# A minibinder against an Aureispira lipocalin-like protein

The surface covered by this 80-residue minibinder combined a hydrophobic patch of strand side chains, a short helix and a glycine-rich turn. It belonged to a lipocalin-like domain-containing protein from Aureispira. All structures and binding outcomes here came from a model's predictions, and none was measured experimentally.

Target sequence: MQKTFNVSMLVWGMILLLGVQQSFAQDKEDKKAAKTIAKVGKWECKKLQKDGREINLKAIAGIVTMDFSVRKEKVTKKVTDAKGVEKKKKVMEVTNVFKMEMGGNDRIFNYHIKNDSIQFVGLNGWNDYRIVRIEKDEIVLEHSLDNSLFRWTMIPSPKEKKKK

Starting binder: MSESTERAIRKLKELMSKGEDPEAANSIFFHGFGDVDNKQLRKNVKNFLRVVVKNEPEFKKEYRGEIEEIFRLLDEEEDD

Modelled complex:
Amino acid sequence: MQKTFNVSMLVWGMILLLGVQQSFAQDKEDKKAAKTIAKVGKWECKKLQKDGREINLKAIAGIVTMDFSVRKEKVTKKVTDAKGVEKKKKVMEVTNVFKMEMGGNDRIFNYHIKNDSIQFVGLNGWNDYRIVRIEKDEIVLEHSLDNSLFRWTMIPSPKEKKKK
Amino acid sequence: MSESTERAIRKLKELMSKGEDPEAANSIFFHGFGDVDNKQLRKNVKNFLRVVVKNEPEFKKEYRGEIEEIFRLLDEEEDD
């Protein structure tokens, strides 16, 4: 028993160390993914699949976009100083957001990139869109919905039209 | 949810059942825009139908009556 415990503690110690190293690497990859997504900003879906079968995106949802940006707001917060006195202070809050357009409708979500996923609180709770692939010219997102796996192939949205 | 909105949603689901992929259309619409208050849901359904009408002219022709009835229900003044 005692030797078995000692070996188990060493194995668990090595597992924890490997987990910490993988966590730092994953955080780095998540930051890289976030920069790539935000640099493009607005992405447009070119293909939608359900359980591996391409479906008619245009007929079902029309133009689908995800526009990643930041929201900056001045908000009033209660701040307690070193003497315990509460004060109201205006601060600038910066929030990562994306605007999803679909079916002639749009909504804005607060999001973050973690564990190779775009995570946000949305309809019916927590949402986790896994980033299957990411490159400067294409991102593939995947999520489960109603017992089906949906895969969205997104490309940078066409550039803004210049008007005189 | 008001009675006219419930009727419009029921008719929308019947209409989706006539399309190529009714489960996908239903899942995607209600995932994205279904969990909202009554006023916003009525607006979202109208916007979605405008997309369908624009993108699927043969579907529009075949189901014109059903589409118009959904718009009629959604254009009624809501109960307080």
């Amino acid at each position: 028993m005692q030797k078995t415990f000692n070996v188990s503690m060493l194995v668990w110690g090595m597992i924890l160390l490997l987990g910490v190293q993988q966590s730092f690497a994953q955080d780095k990859e998540d930051k890289k993914a976030a920069k790539t997504i935000a640099k493009v900003g607005k992405w447009e879906c070119k293909k939608l699949q359900k359980d591996g079968r391409e479906i008619n995106l245009k007929a079902i949802a029309g133009i689908v976009t995800m526009d990643f940006s930041v929201r900056k707001e001045k908000v009033t917060k209660k701040v307690t100083d070193a003497k315990g006195v509460e004060k109201k202070k205006k601060v600038m809050e910066v929030t990562n957001v994306f605007k999803m357009e679909m079916g002639g409708n749009d909504r804005i979500f607060n999001y973050h990139i973690k564990n190779d996923s775009i995570q946000f609180v949305g309809l019916n709770g927590w949402n986790d869109y896994r980033i299957v692939r990411i490159e400067k010219d294409e991102i593939v997102l995947e999520h489960s919905l109603d017992n089906s796996l949906f895969r969205w192939t997104m490309i940078p949205s066409p550039k803004e039209k210049k008007k005189k | 949810m008001s009675e006219s909105t419930e009727r419009a949603i029921r008719k929308l689901k019947e209409l989706m059942s006539k399309g190529e992929d009714p489960e996908a259309a239903n899942s995607i619409f209600f995932h994205g825009f279904g969990d909202v208050d009554n006023k916003q849901l009525r607006k979202n359904v109208k916007n979605f139908l405008r997309v369908v009408v624009k993108n699927e002219p043969e579907f529009k022709k075949e189901y014109r009556g059903e589409i118009e009835e959904i718009f009629r229900l959604l254009d009624e003044e809501e109960d307080d």

Every replacement was in the binder, and each variant was built on and compared with the running best.

## The rim around target Ile55 and Ile60

The variant p.Glu56Gln + p.Gly65Lys was predicted to be strongly beneficial and became the running best. Binder Glu56 had rested against target Ala59, and Gln56 added a hydrogen bond to that residue's backbone. An amide can donate such a bond, whereas a carboxylate cannot. Position 65 made no lasting target contact before or after, although its contribution could not be separated.

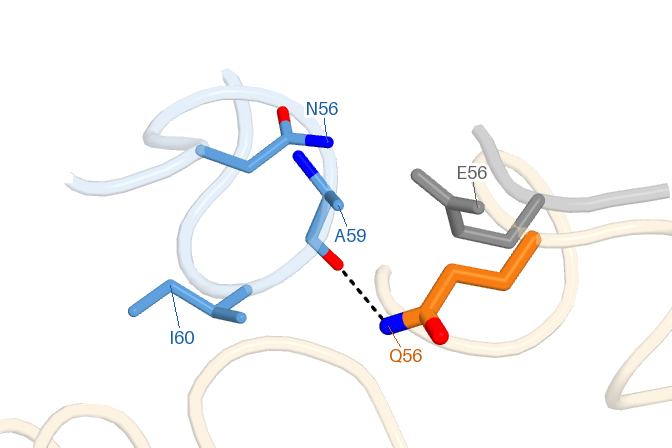
The binder's p.Glu56Gln replacement is shown with the old side chain gray, the new one orange, and target Asn56, Ala59 and Ile60 blue. Only one of the repeated predictions is pictured each time, with dashes for its possible hydrogen bonds; a bond that most other predictions lack is treated as absent in the text.

Next, p.Pro22Ala + p.Arg64Lys was computed to be favorable and was also carried forward. Binder Ala22 only grazed target Ile60, which proline had not reached, and position 64 stayed off the interface. Nearby, binder Glu20 gained a salt bridge to target Arg53. Removing the rigid proline may have let the start of helix 2 settle differently.

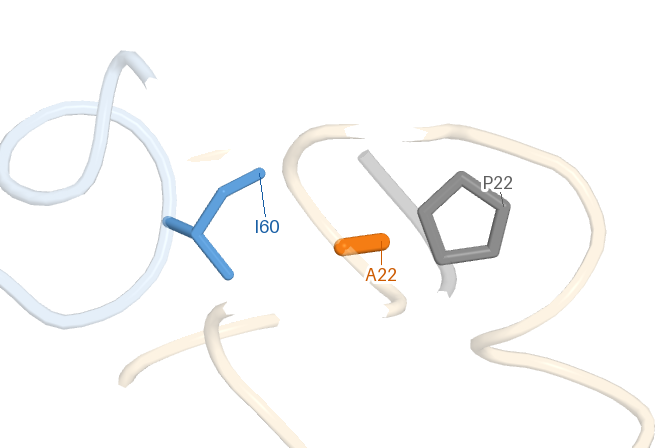
The p.Pro22Ala replacement is drawn beside target Ile60.

With p.Ala24Tyr + p.Val52Ile, the binder was much less likely to bind, by the model. Binder Ala24 had packed against target Ile55, while tyrosine also reached target Lys50, Arg53 and Phe150. Position 52 stayed on target Ile60. Binder Asp21 lost packing against target Asn56 and Ile60, suggesting that added bulk displaced neighboring contacts.

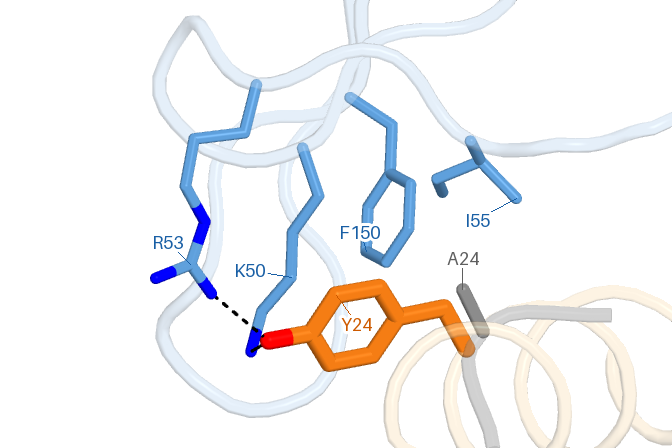
The p.Ala24Tyr replacement appears with target Lys50, Arg53, Ile55 and Phe150.

## The turn from target Gly103 to Asn105

The pair p.Ala22Pro + p.Asn47Arg was predicted to be strongly deleterious. Binder Asn47 had hydrogen-bonded to target Asn105 and the Gly104 backbone, and arginine kept only the packing. With proline restored, position 22 left target Ile60, and binder Glu20 lost its salt bridge to target Arg53. Either replacement could have been responsible.

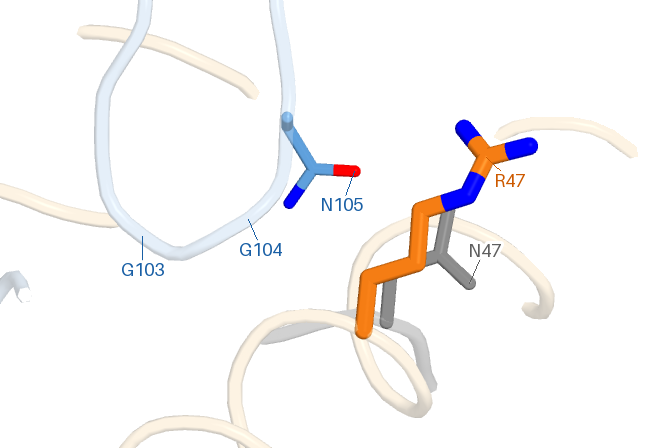
The p.Asn47Arg replacement is shown against target Gly103, Gly104 and Asn105.

For p.Ala22Phe + p.Asn47Val, the prediction was neutral, and the running best stood. Binder Phe22 packed more fully against target Ile60. Val47, like arginine, touched the turn without the asparagine's hydrogen bonds. Those bonds therefore seemed dispensable, unless the phenylalanine compensated for them.

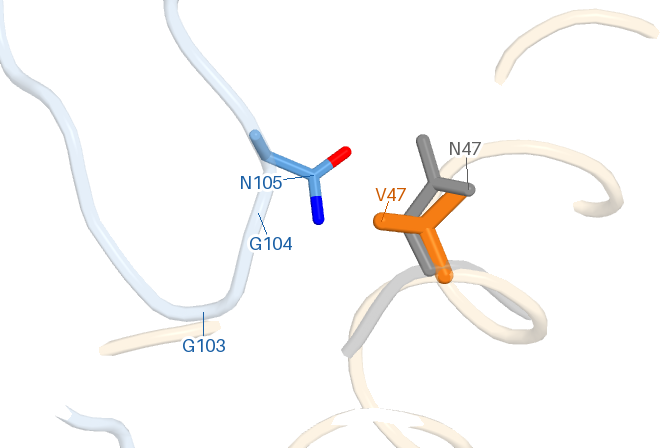
The p.Asn47Val replacement is drawn with target Gly103, Gly104 and Asn105.

The variant p.Ser27His + p.Asn44Tyr was computed to be highly unfavorable. Binder Ser27 had brushed target Leu145 and Asp146, and binder Asn44 had packed against target Asn105 with a backbone hydrogen bond. The model could not place this variant reliably, so the new contacts were unknown and crowding by the rings remained a guess.

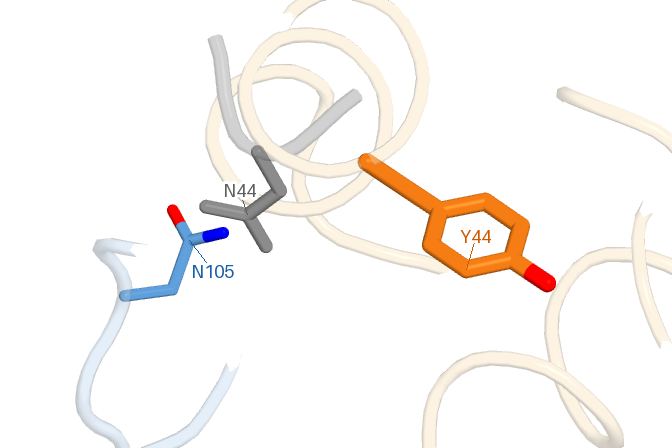
The p.Asn44Tyr replacement is shown near target Asn105, with the variant superimposed on the earlier design's pose.

The combination p.Glu23Tyr + p.Phe48Gln was predicted to be deleterious. Either side chain at binder position 23 only skimmed target Lys50. Binder Gln48 kept the backbone hydrogen bond to target Gly103 and added one to the Ile60 backbone. However, binder Phe29 lost target Met102, and binder His31 lost its bond to target Tyr129. The Phe48 ring may have supported the surrounding packing.

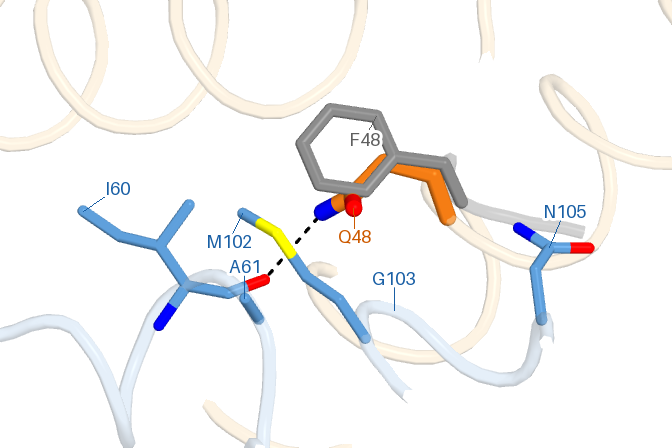
The p.Phe48Gln replacement appears among target Ile60, Ala61, Met102, Gly103 and Asn105.

## Binder helix 2 and the hydrophobic patch

By the model, p.Gly32Val + p.Gln56Glu was about as likely to bind as the running best, and it was not kept. Binder Val32 retained glycine's backbone bond to target Arg107 and added packing against target Met100 and Trp126. Binder Glu56 lost the bond to target Ala59. A gain may have offset a loss, or Gln56 may have mattered less than it first appeared.

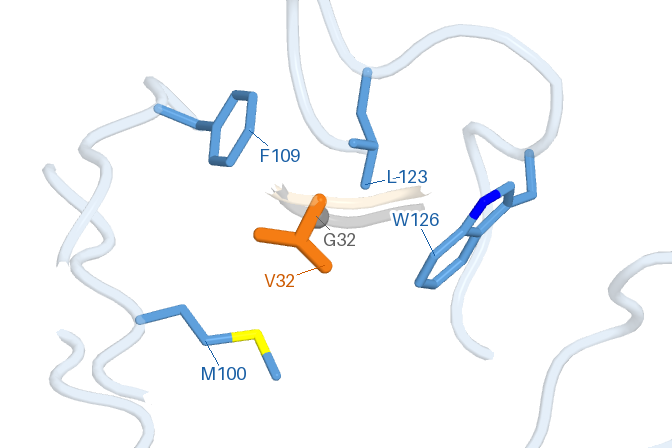
The p.Gly32Val replacement is drawn with target Met100, Phe109, Leu123 and Trp126.

A large deleterious effect was predicted for p.Ala24Ile + p.Phe29Asn. Binder Ile24 reached beyond target Ile55 to Lys50, Ile60 and Phe150, while Asn29 gave up phenylalanine's contact with target Met102. The binder shifted, and its Glu20 lost the salt bridge to target Arg53. Both crowding and the loss of a hydrophobic partner for methionine were plausible causes.

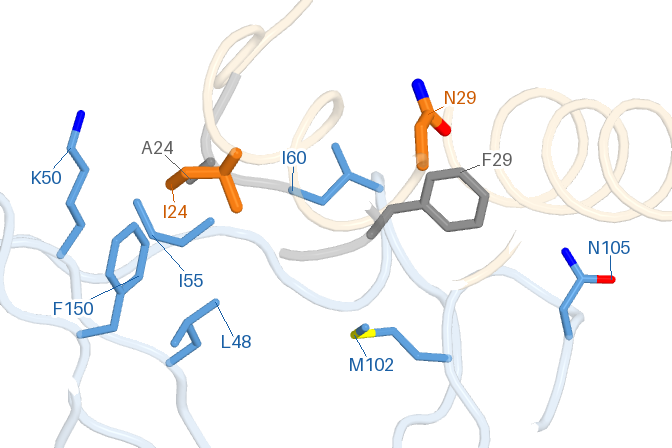
The p.Ala24Ile + p.Phe29Asn replacements are shown with target residues including Lys50, Ile55, Ile60, Met102 and Phe150.

The variant p.Ala24Arg + p.Phe33Leu was computed to be very unfavorable. Binder Arg24 left target Ile55 and only grazed Ile60. Binder Phe33 had covered target Met100, Met102 and Asn105 through Arg107, but leucine made just glancing contact with Asn105 and Arg107. Enlarging position 24 had again accompanied a large predicted loss, though never as a lone replacement.

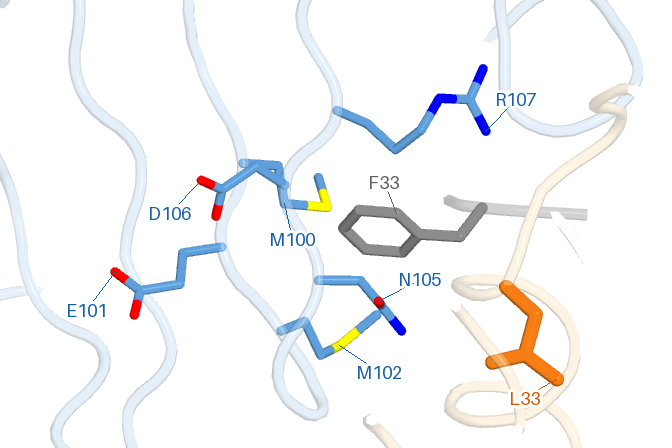
The p.Phe33Leu replacement appears with target Met100, Met102, Asn105, Asp106 and Arg107.

The pair p.Glu23Lys + p.Glu78Gly was predicted to be neutral and was set aside. Reversing the charge at binder position 23 removed its faint contact with target Lys50, and position 78 remained away from the target. Neither glutamate appeared important.

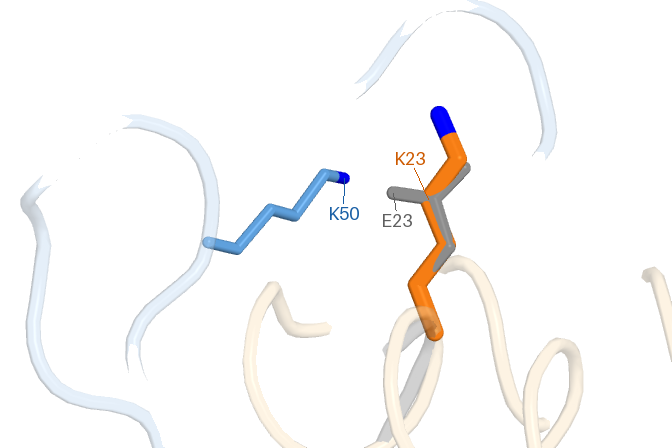
The p.Glu23Lys replacement is drawn near target Lys50.

Adding p.Ala22Leu + p.Ile28Val left predicted binding about the same, so the running best remained. Binder Leu22 packed against target Ile60, while binder Asp21 lost that contact. Binder Val28 kept isoleucine's contacts with target Met102, Phe150 and Trp152 and also touched Leu48. The patch apparently accepted either branched hydrophobic side chain.

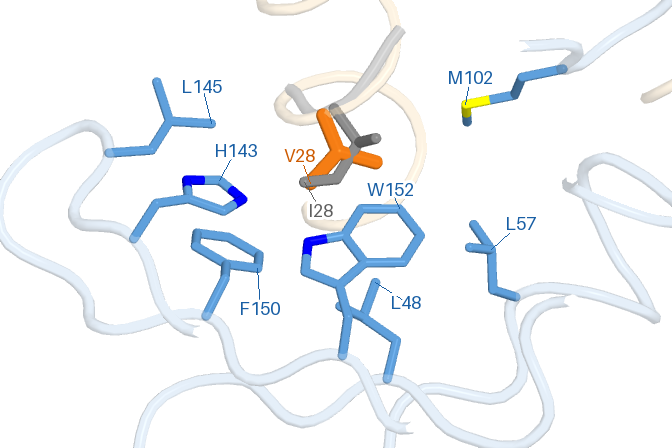
The p.Ile28Val replacement is shown among target residues including Leu48, Met102, Phe150 and Trp152.

## The flanks at target Arg107 and Ile60

The model rated p.Phe33Gln + p.Val36Leu as neutral, and it was not adopted. Binder Gln33 traded the ring's broad packing for a slight touch on target Arg107, which binder Leu36 contacted as valine had. The contacts did not explain this tolerance. It did suggest that Arg24 was the likelier source of the earlier loss with Leu33.

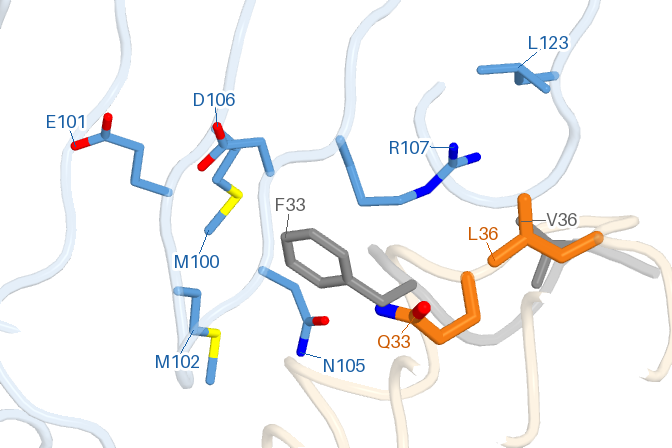
The p.Phe33Gln + p.Val36Leu replacements appear with target residues including Met102, Asn105, Arg107 and Leu123.

The variant p.Glu23Phe + p.Ala25Val was computed to be neither favorable nor unfavorable and was not retained. Binder Phe23, like glutamate, hardly met target Lys50. Binder Val25 extended alanine's packing on target Ile60 to Leu57, but binder Asp21 lost packing against target Asn56 and Ile60, perhaps an even exchange.

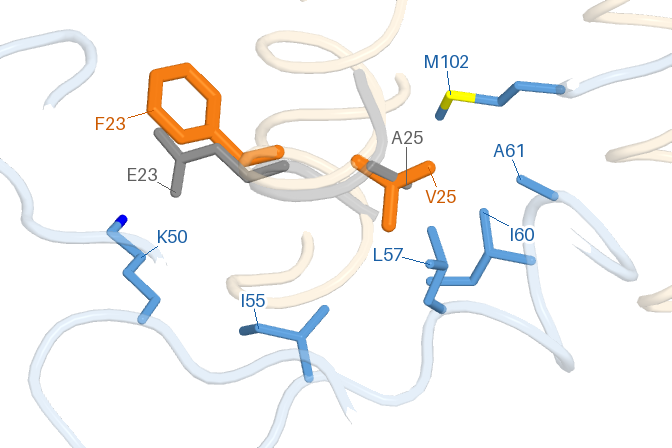
The p.Ala25Val + p.Glu23Phe replacements are drawn with target residues including Lys50, Leu57 and Ile60.

With p.Ala22Glu + p.Phe48Leu, the binder was less likely to bind, by the model. Binder Glu22 packed against target Ile60, placing a charge beside a hydrophobic side chain. Binder Leu48 kept the backbone bond to target Gly103, while binder Asn55 lost its bond to the target Ile60 backbone. Both variants lacking Phe48 had fared worse, hinting at a role for the ring that direct contacts did not reveal.

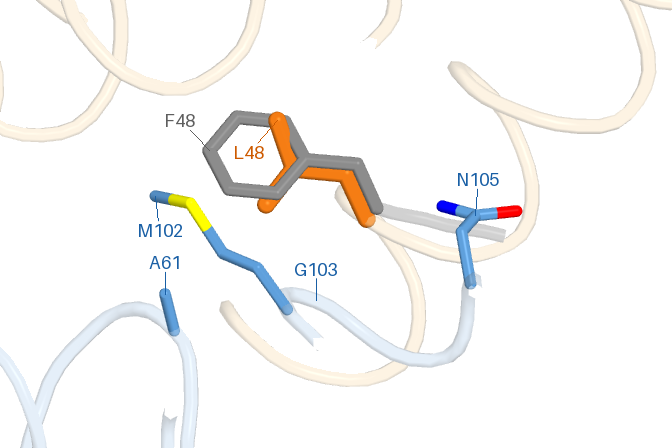
The p.Phe48Leu replacement is shown with target Ala61, Met102, Gly103 and Asn105.

## The whole interface

The best design carried p.Pro22Ala + p.Glu56Gln + p.Arg64Lys + p.Gly65Lys. It had a confidently modelled interface and was predicted to be much more likely to bind than the starting design.

Final binder: MSESTERAIRKLKELMSKGEDAEAANSIFFHGFGDVDNKQLRKNVKNFLRVVVKNQPEFKKEYKKEIEEIFRLLDEEEDD

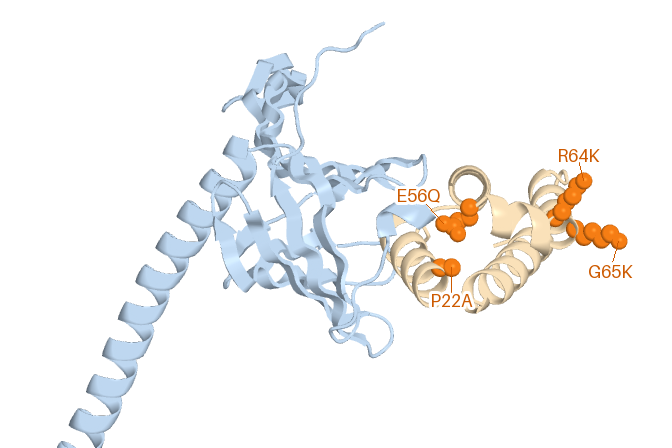
The final complex is shown with the target pale blue, the binder pale orange, and side chains that differ from the start as orange spheres.

The predictions favored a hydrophobic center, with binder Ile28 or Val28 on target Met102, Phe150 and Trp152, and binder Phe29 beside target Met102. At the rim, they favored binder Glu20 near target Arg53, a small Ala24 against target Ile55, alanine or valine at 25 against target Ile60, and possibly an amide at 56 for the target Ala59 backbone. Along the turn, they favored keeping binder Phe48 by target Gly103 and Asn44 by target Asn105. Binder positions 23 and 33 seemed more forgiving.

Because replacements came in pairs, the warnings remained inferences. The predictions argued most consistently against enlarging binder position 24 or removing the ring at 48, and more tentatively against Pro22, Asn29, Arg47, or His27 together with Tyr44.